The target was an intradiol ring-cleavage dioxygenase domain-containing protein from Pseudomonadaceae.

Target sequence: MHPTRREMIQFCLGGLVLLNWPRLGQAATSTCRLSPVQTAGPFYLEDALLRQDITEGRPGTPLRLQFEVLQLDGCRPLDDAALEIWHCDAQGAYSGVGADPSRFLRGVQITDAQGRAEFRSILPGYYPGRTNHVHLKLHLGERDIHTGQLYFPEAVIRPAMTQAPYAHPGQHWTPLERDYVFRRQDGDQSVAELVEDGEGYVARLTLVVDARS

Starting minibinder: QAGIPYTPKEGVYLFLMKRRKLREQGIDVRSDDEILAVVRQALREAGAKDTSDEFVEEVARKAKRFMP

The predicted pose of the binder on its target:
């Protein structure tokens, strides 16, 4: 009897218990969908450092960024992948632009056997046309296998946007609906789970990639 | 001050990034001796605590799995 997963509720005849198991094979396949690609934008720099803490003392709400990376085929953890992130500071400024030698809020972590990588950062600011977001690239060996972005649930971060260091004179907060990348590049599939953690947040995002391509 | 205690996985990343930059300059790192030398150089440039022959050899062995 090889009803591998779906004709599965069966009853135990000996004990008047009927066993039927409809639960196998249904939940796992619905959650492993290829993550959408989003633009790297103009601020990517190839010289990011291997480090977990990328803050370099920049003011902002503490943010732990927790990623899980899965290979699409088989939905298995992707080990040994280099995850690179970069984002703007609370004022909407990126390190390393022009002649600026700074490299704050840029870094690389290598996924472990469970496909996990973590950074310590701050909640990004925003700038005209762009809501709060984190850029990411995933490399396997010398291959670039994914480029995307992480977004935040507005209801959770909205209070912080009205206070220092995120409220700035003369610049209105850019919500998700006014972000042209979010609207055009499936940003709704790239919104992190965000939970409070002390005076900061933990953001969690699962990335599903096709490492064969 | 004693240097950064990179793991072998991190050592592989440092090597591959340096190999990529060398290839952009027309240098293709392929032989075992070349790989060992470039691994050691990448670790030293990154400020690694461990640049011993044993660690360099472990990094080189692991790196070969990711080379085209």
């Amino acid at each position: 009897m090889h009803p591998t997963r779906r004709e599965m509720i069966q009853f135990c005849l000996g004990g008047l218990v009927l066993l039927n198991w409809p639960r196998l094979g249904q939940a796992a396949t619905s959650t492993c969908r290829l993550s959408p690609v989003q633009t790297a934008g103009p601020f990517y720099l190839e010289d990011a450092l291997l480090r977990q803490d990328i803050t370099e003392g920049r003011p902002g709400t503490p943010l732990r960024l927790q990623f899980e990376v899965l290979q699409l085929d088989g939905c298995r953890p992707l080990d040994d992948a280099a995850l690179e992130i970069w984002h703007c500071d609370a004022q909407g400024a990126y390190s390393g632009v022009g002649a600026d030698p700074s490299r704050f809020l840029r870094g690389v972590q290598i996924t472990d056997a469970q496909g996990r990588a973590e950074f310590r950062s701050i909640l990004p600011g925003y700038y005209p046309g762009r809501t709060n977001h984190v850029h990411l690239k995933l490399h396997l060996g010398e291959r670039d296998i994914h480029t995307g972005q992480l977004y935040f649930p507005e209801a959770v971060i909205r209070p912080a946007m009205t206070q220092a260091p995120y409220a700035h004179p003369g610049q209105h907060w850019t919500p998700l609906e006014r972000d042209y990348v979010f609207r055009r590049q499936d940003g709704d599939q790239s919104v992190a789970e965000l939970v409070e953690d002390g005076e900061g947040y933990v953001a969690r995002l699962t990335l599903v990639v096709d490492a064969r391509s | 001050q004693a240097g950064i205690p990179y793991t072998p996985k991190e050592g592989v990343y440092l090597f591959l990034m340096k190999r990529r930059k060398l290839r952009e300059q027309g240098i293709d790192v392929r032989s075992d001796d070349e790989i060992l030398a470039v691994v050691r150089q990448a670790l030293r440039e990154a400020g690694a605590k461990d640049t011993s022959d044993e660690f360099v050899e472990e990094v080189a062995r692991k790196a070969k799995r990711f080379m085209p």

All structures and binding outcomes here were computational predictions, and none was measured.

The first step combined R20H and R23G in the binder's first helix, and computed binding went down sharply. Arg20 had formed a salt bridge with the target's Asp144, and Arg23 another with its Glu142. The variant could not be placed reliably. Losing two positive charges beside these acids was a plausible cause, though neither mutation was tested alone.

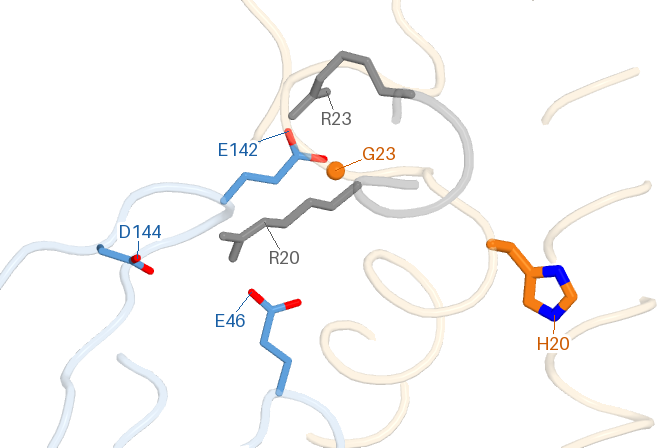
R20H and R23G laid onto the earlier pose, with old side chains gray, new ones orange, and target Glu46, Glu142 and Asp144 blue. These views use one predicted model apiece and draw its polar contacts as dashes; the text goes by what most predictions agree on, which may be fewer bonds.

Next, P68R at the binder's C-terminus was predicted to be advantageous. Proline had made no lasting contact, whereas Arg68 rested against target Glu142 and made a backbone hydrogen bond to it. That apparently outweighed losing the bridge from binder Arg20 to target Asp144, and this variant became the working design.

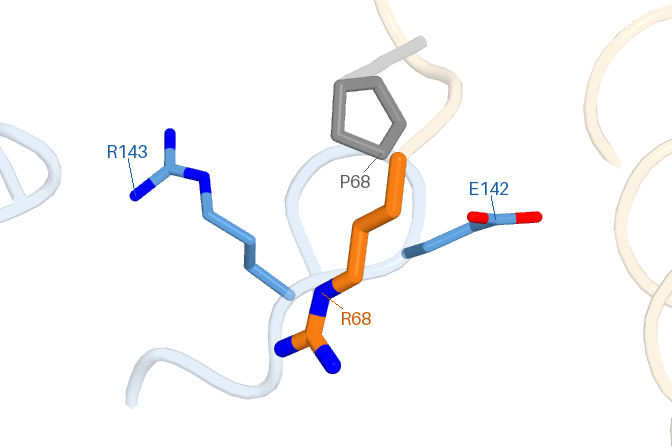
P68R beside target Glu142 and Arg143.

F66T, in the third helix, scored below the working design. Phe66 had lain against the target's Asp80, Leu140 and Gly141, which threonine was probably too small to reach. Binder Arg68 also lost its hydrogen bond, and Phe66 stayed.

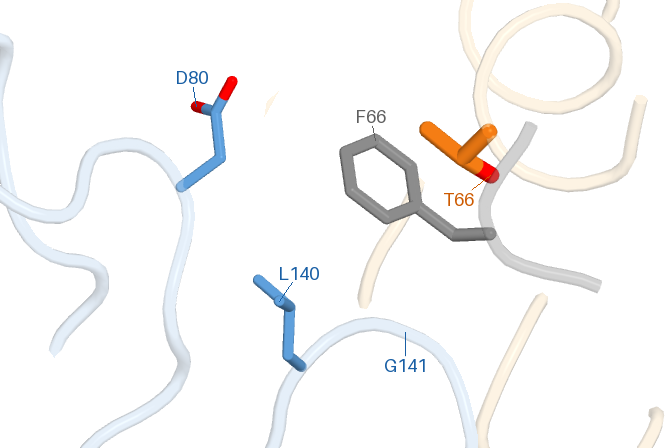
F66T with target Asp80, Leu140 and Gly141.

The fourth step paired I4K, in the opening loop, with K62R, in the third helix, and the modelled interface improved. Neither position touched the target consistently before or after, and binder Arg20 lost a salt bridge to target Glu46, so the contacts did not explain the gain. Both mutations were carried forward.

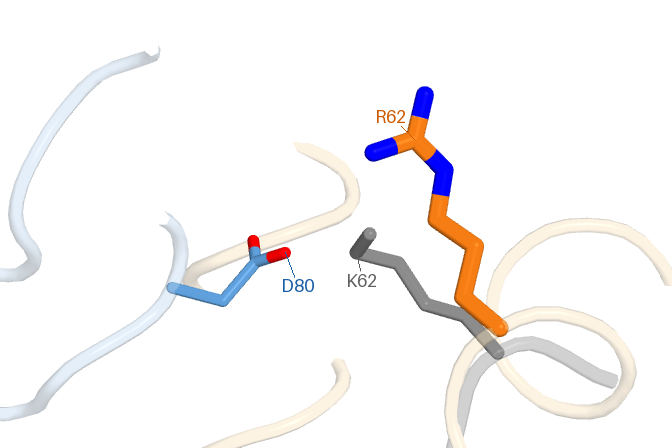
K62R near target Asp80.

R19Q, in the first helix, was predicted to be very damaging. Arg19 had formed a salt bridge with target Glu142, and the variant had no dependable bound position. Glutamine can form hydrogen bonds but is neutral, which suggested that the charge mattered.

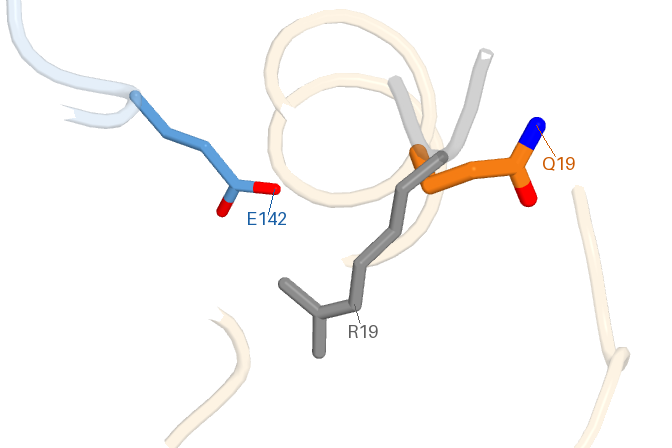
R19Q laid onto the earlier pose, beside target Glu142.

R19Y at the same position also scored far below the working design. Tyrosine leaned on target Glu142 but could not replace the salt bridge, and binder Leu16 lost its contact with that glutamate. Bulk seemed a poor substitute for positive charge, and Arg19 remained.

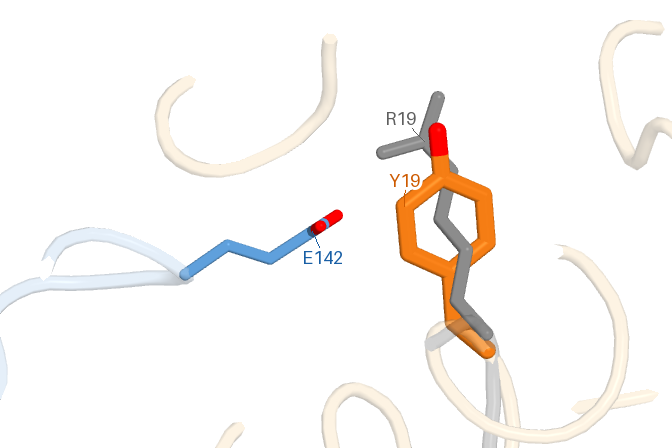
R19Y next to target Glu142.

A37S, in the second helix, was predicted to be harmless, with essentially no change. Neither alanine nor serine engaged the target. Binder Arg20 regained its bridge to target Glu46 without evident benefit, and the mutation was not kept.

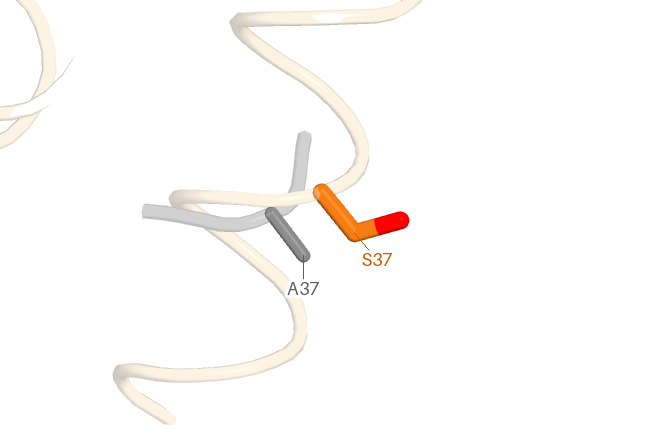
A37S, with no target residue near enough to draw.

With F66S, computed binding went down steeply. Serine kept none of the ring's contacts with target Asp80, Leu140 and Gly141. Binder Arg65 also lost a salt bridge to Asp80, and Arg68 its hydrogen bond to target Glu142. The ring may therefore have held this whole end of the binder in place.

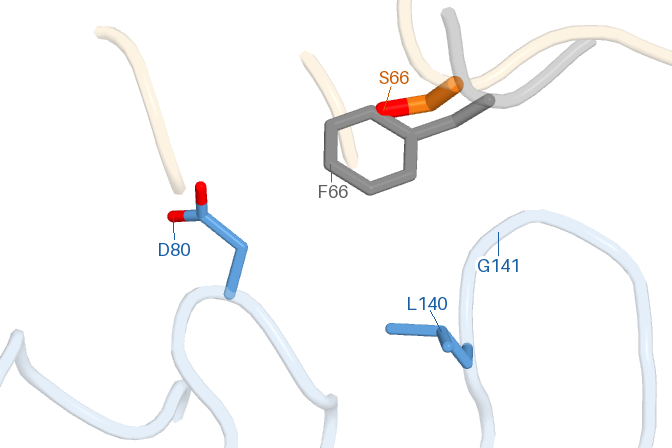
F66S facing target Asp80, Leu140 and Gly141.

The ninth step, Y13N in the first helix, was predicted to be very harmful. Tyr13 had covered a hydrophobic patch formed by the target's Leu50, Ala82, Val108 and Ile110. No trustworthy pose emerged with asparagine, which was presumably too short and polar for that surface.

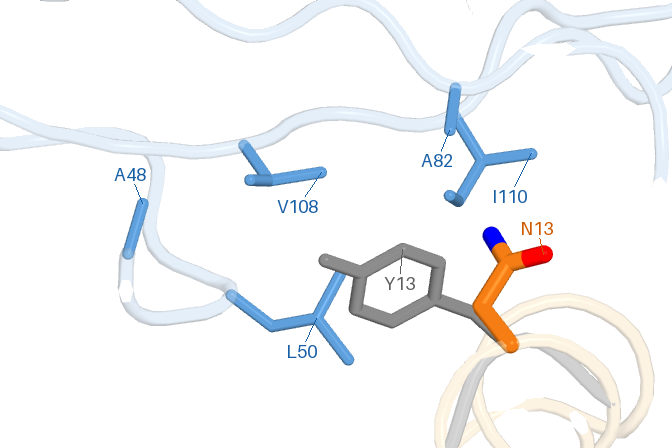
Y13N laid onto the earlier pose, among target Ala48, Leu50, Ala82, Val108 and Ile110.

With F66K, the modelled interface deteriorated badly. Lys66 still touched target Gly141 and formed a salt bridge with Asp80, but no longer reached Leu140. Binder Lys9 and Arg65 both lost their own bridges to Asp80, as though the new charge competed for an acid that already had partners. A new hydrogen bond from binder Lys4 to the backbone of target Leu50 did not compensate.

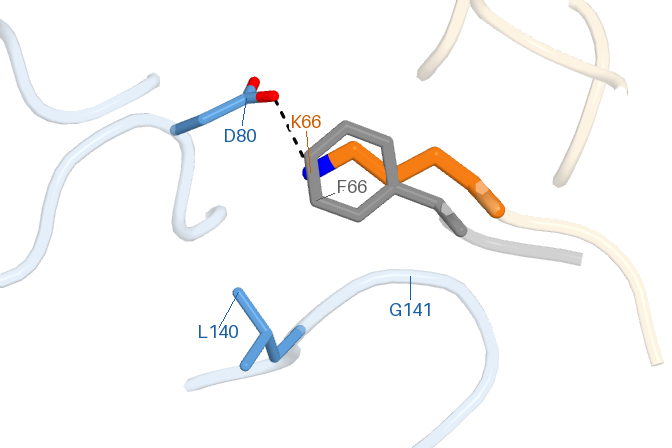
F66K against target Asp80, Leu140 and Gly141.

L16S, in the first helix, was predicted to be helpful. Serine touched target Gly141 and Glu142 just as leucine had, and the gains appeared among its neighbours. Binder Arg19 now also lay against Glu142, while Arg20 hydrogen-bonded to that residue's backbone and bridged to target Asp144. The smaller side chain may have given the arginines room to settle. Although binder Arg68 lost its hydrogen bond, Ser16 joined the working design.

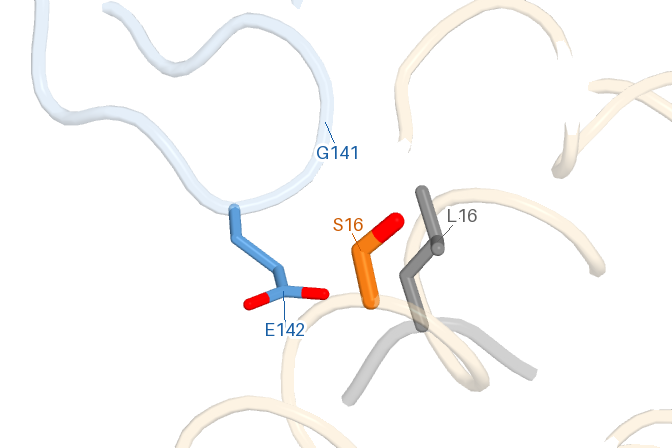
L16S beside target Gly141 and Glu142.

The twelfth step combined R19D with R65Q, in the third helix, and scored far below the new working design. Asp19 put a negative charge beside target Glu142, where there had been a salt bridge, and Gln65 gave up the bridge to target Asp80. Binder Arg62 picked up Asp80, while Lys21 lost its bridge to target Asp47. Repulsion at position 19 fitted the earlier results there, but the two mutations' effects could not be separated.

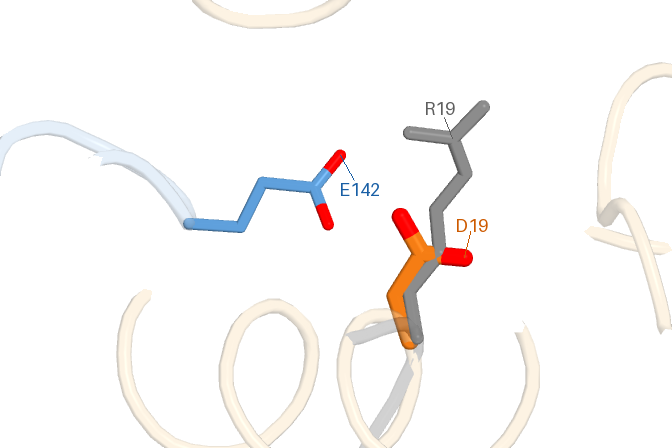
R19D near target Glu142.

K4V together with Y13K sent computed binding far down. Val4 lacked the hydrogen bond that Lys4 had by then been making to the backbone of target Leu50. Lys13 still touched target Leu50 and Ala82 and found a salt bridge with Glu84, but left Val108 and Ile110. Binder Arg20 and Lys21 lost salt bridges too, and Phe66 slipped off target Gly141. A charge was probably a poor trade for hydrophobic coverage, although K4V may have contributed.

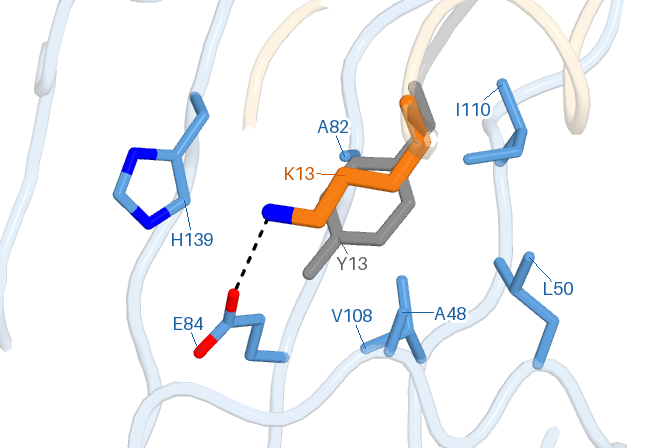
Y13K among target residues including Leu50, Ala82, Glu84, Val108 and Ile110.

Y13M alone scored below the working design. Methionine kept all four of tyrosine's hydrophobic partners and added target Ala48, which binder Met17 also reached. However, binder Arg20 traded its bonds to target Glu142 and Asp144 for a bridge to Glu46, and binder Lys21 lost target Asp47. A flexible hydrophobic chain seemed to suit the patch, but perhaps positioned the helix less well than a ring.

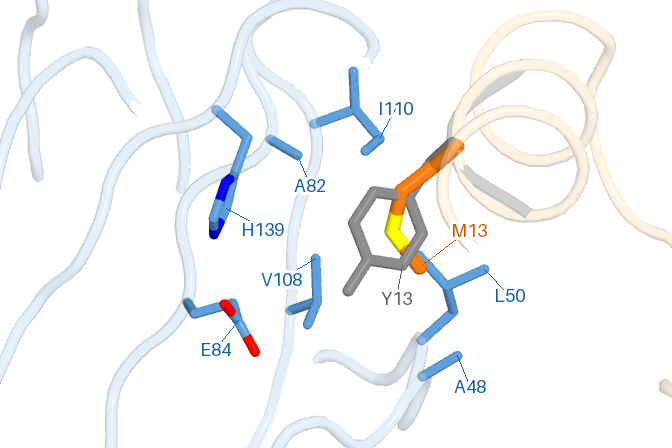
Y13M with target residues including Ala48, Leu50, Ala82, Val108 and Ile110.

Y13W with R20K was predicted to be tolerated, leaving computed binding about level. Tryptophan covered the same patch as tyrosine and also reached target His139. Lys20 still touched target Glu142 but lacked arginine's hydrogen bond and its bridge to Asp144, and binder Lys21 again lost target Asp47. Both mutations might have been neutral, or a gain might have offset a loss. Neither was kept.

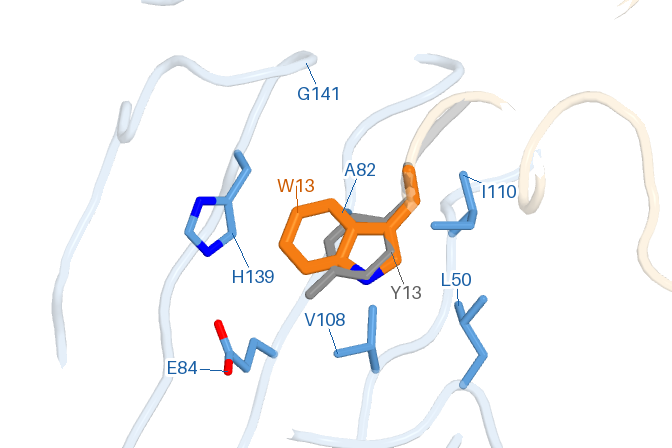
Y13W, from the pair with R20K, near target Leu50, Ala82, Val108, Ile110 and His139.

Pairing Y13W with R20L likewise scored about the same as the working design. Trp13 made the same contacts, Leu20 rested on target Glu142, and the same polar links disappeared. At least alongside tryptophan, position 20 did not appear to need a charge. The working design stayed unchanged.

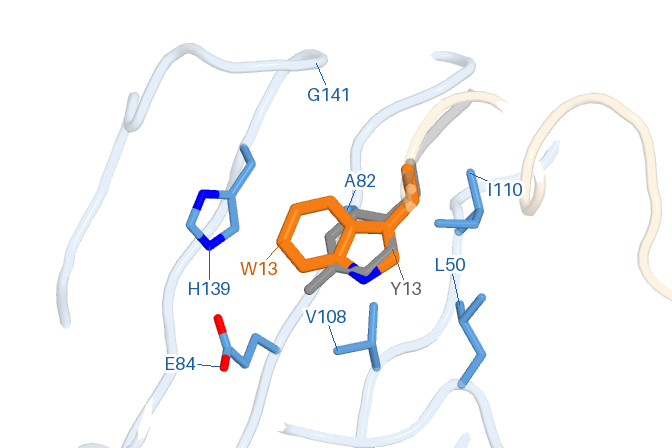
Y13W, from the pair with R20L, near target Leu50, Ala82, Val108, Ile110 and His139.

The best design overall thus carried I4K, L16S, K62R and P68R. Its interface was confidently predicted, and its computed binding was far above that of the start.

Final sequence: QAGKPYTPKEGVYLFSMKRRKLREQGIDVRSDDEILAVVRQALREAGAKDTSDEFVEEVARRAKRFMR

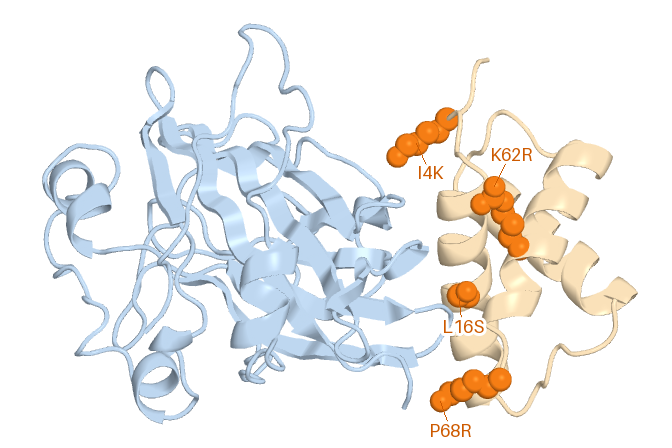
The final complex, with the target pale blue, the binder pale orange and the side chains changed from the start as orange spheres.

Taken together, the predictions favored two aromatic anchors surrounded by positive charges. Binder position 13 did best with tyrosine, or tryptophan in the pairs tried, over the target's Leu50, Ala82, Val108 and Ile110. Position 66 favored phenylalanine against target Asp80, Leu140 and Gly141, and position 19 favored arginine facing target Glu142. A small serine at 16 and an arginine at 68 each helped, while Lys4 and Arg62 earned credit only as a pair. Binder Lys9, Lys21, Arg23 and Arg65 also met target acids, though none was tested alone, and position 20 appeared more forgiving.

The predictions argued against small polar or charged side chains at either anchor, even when they made a new salt bridge, and against removing the positive charge at position 19.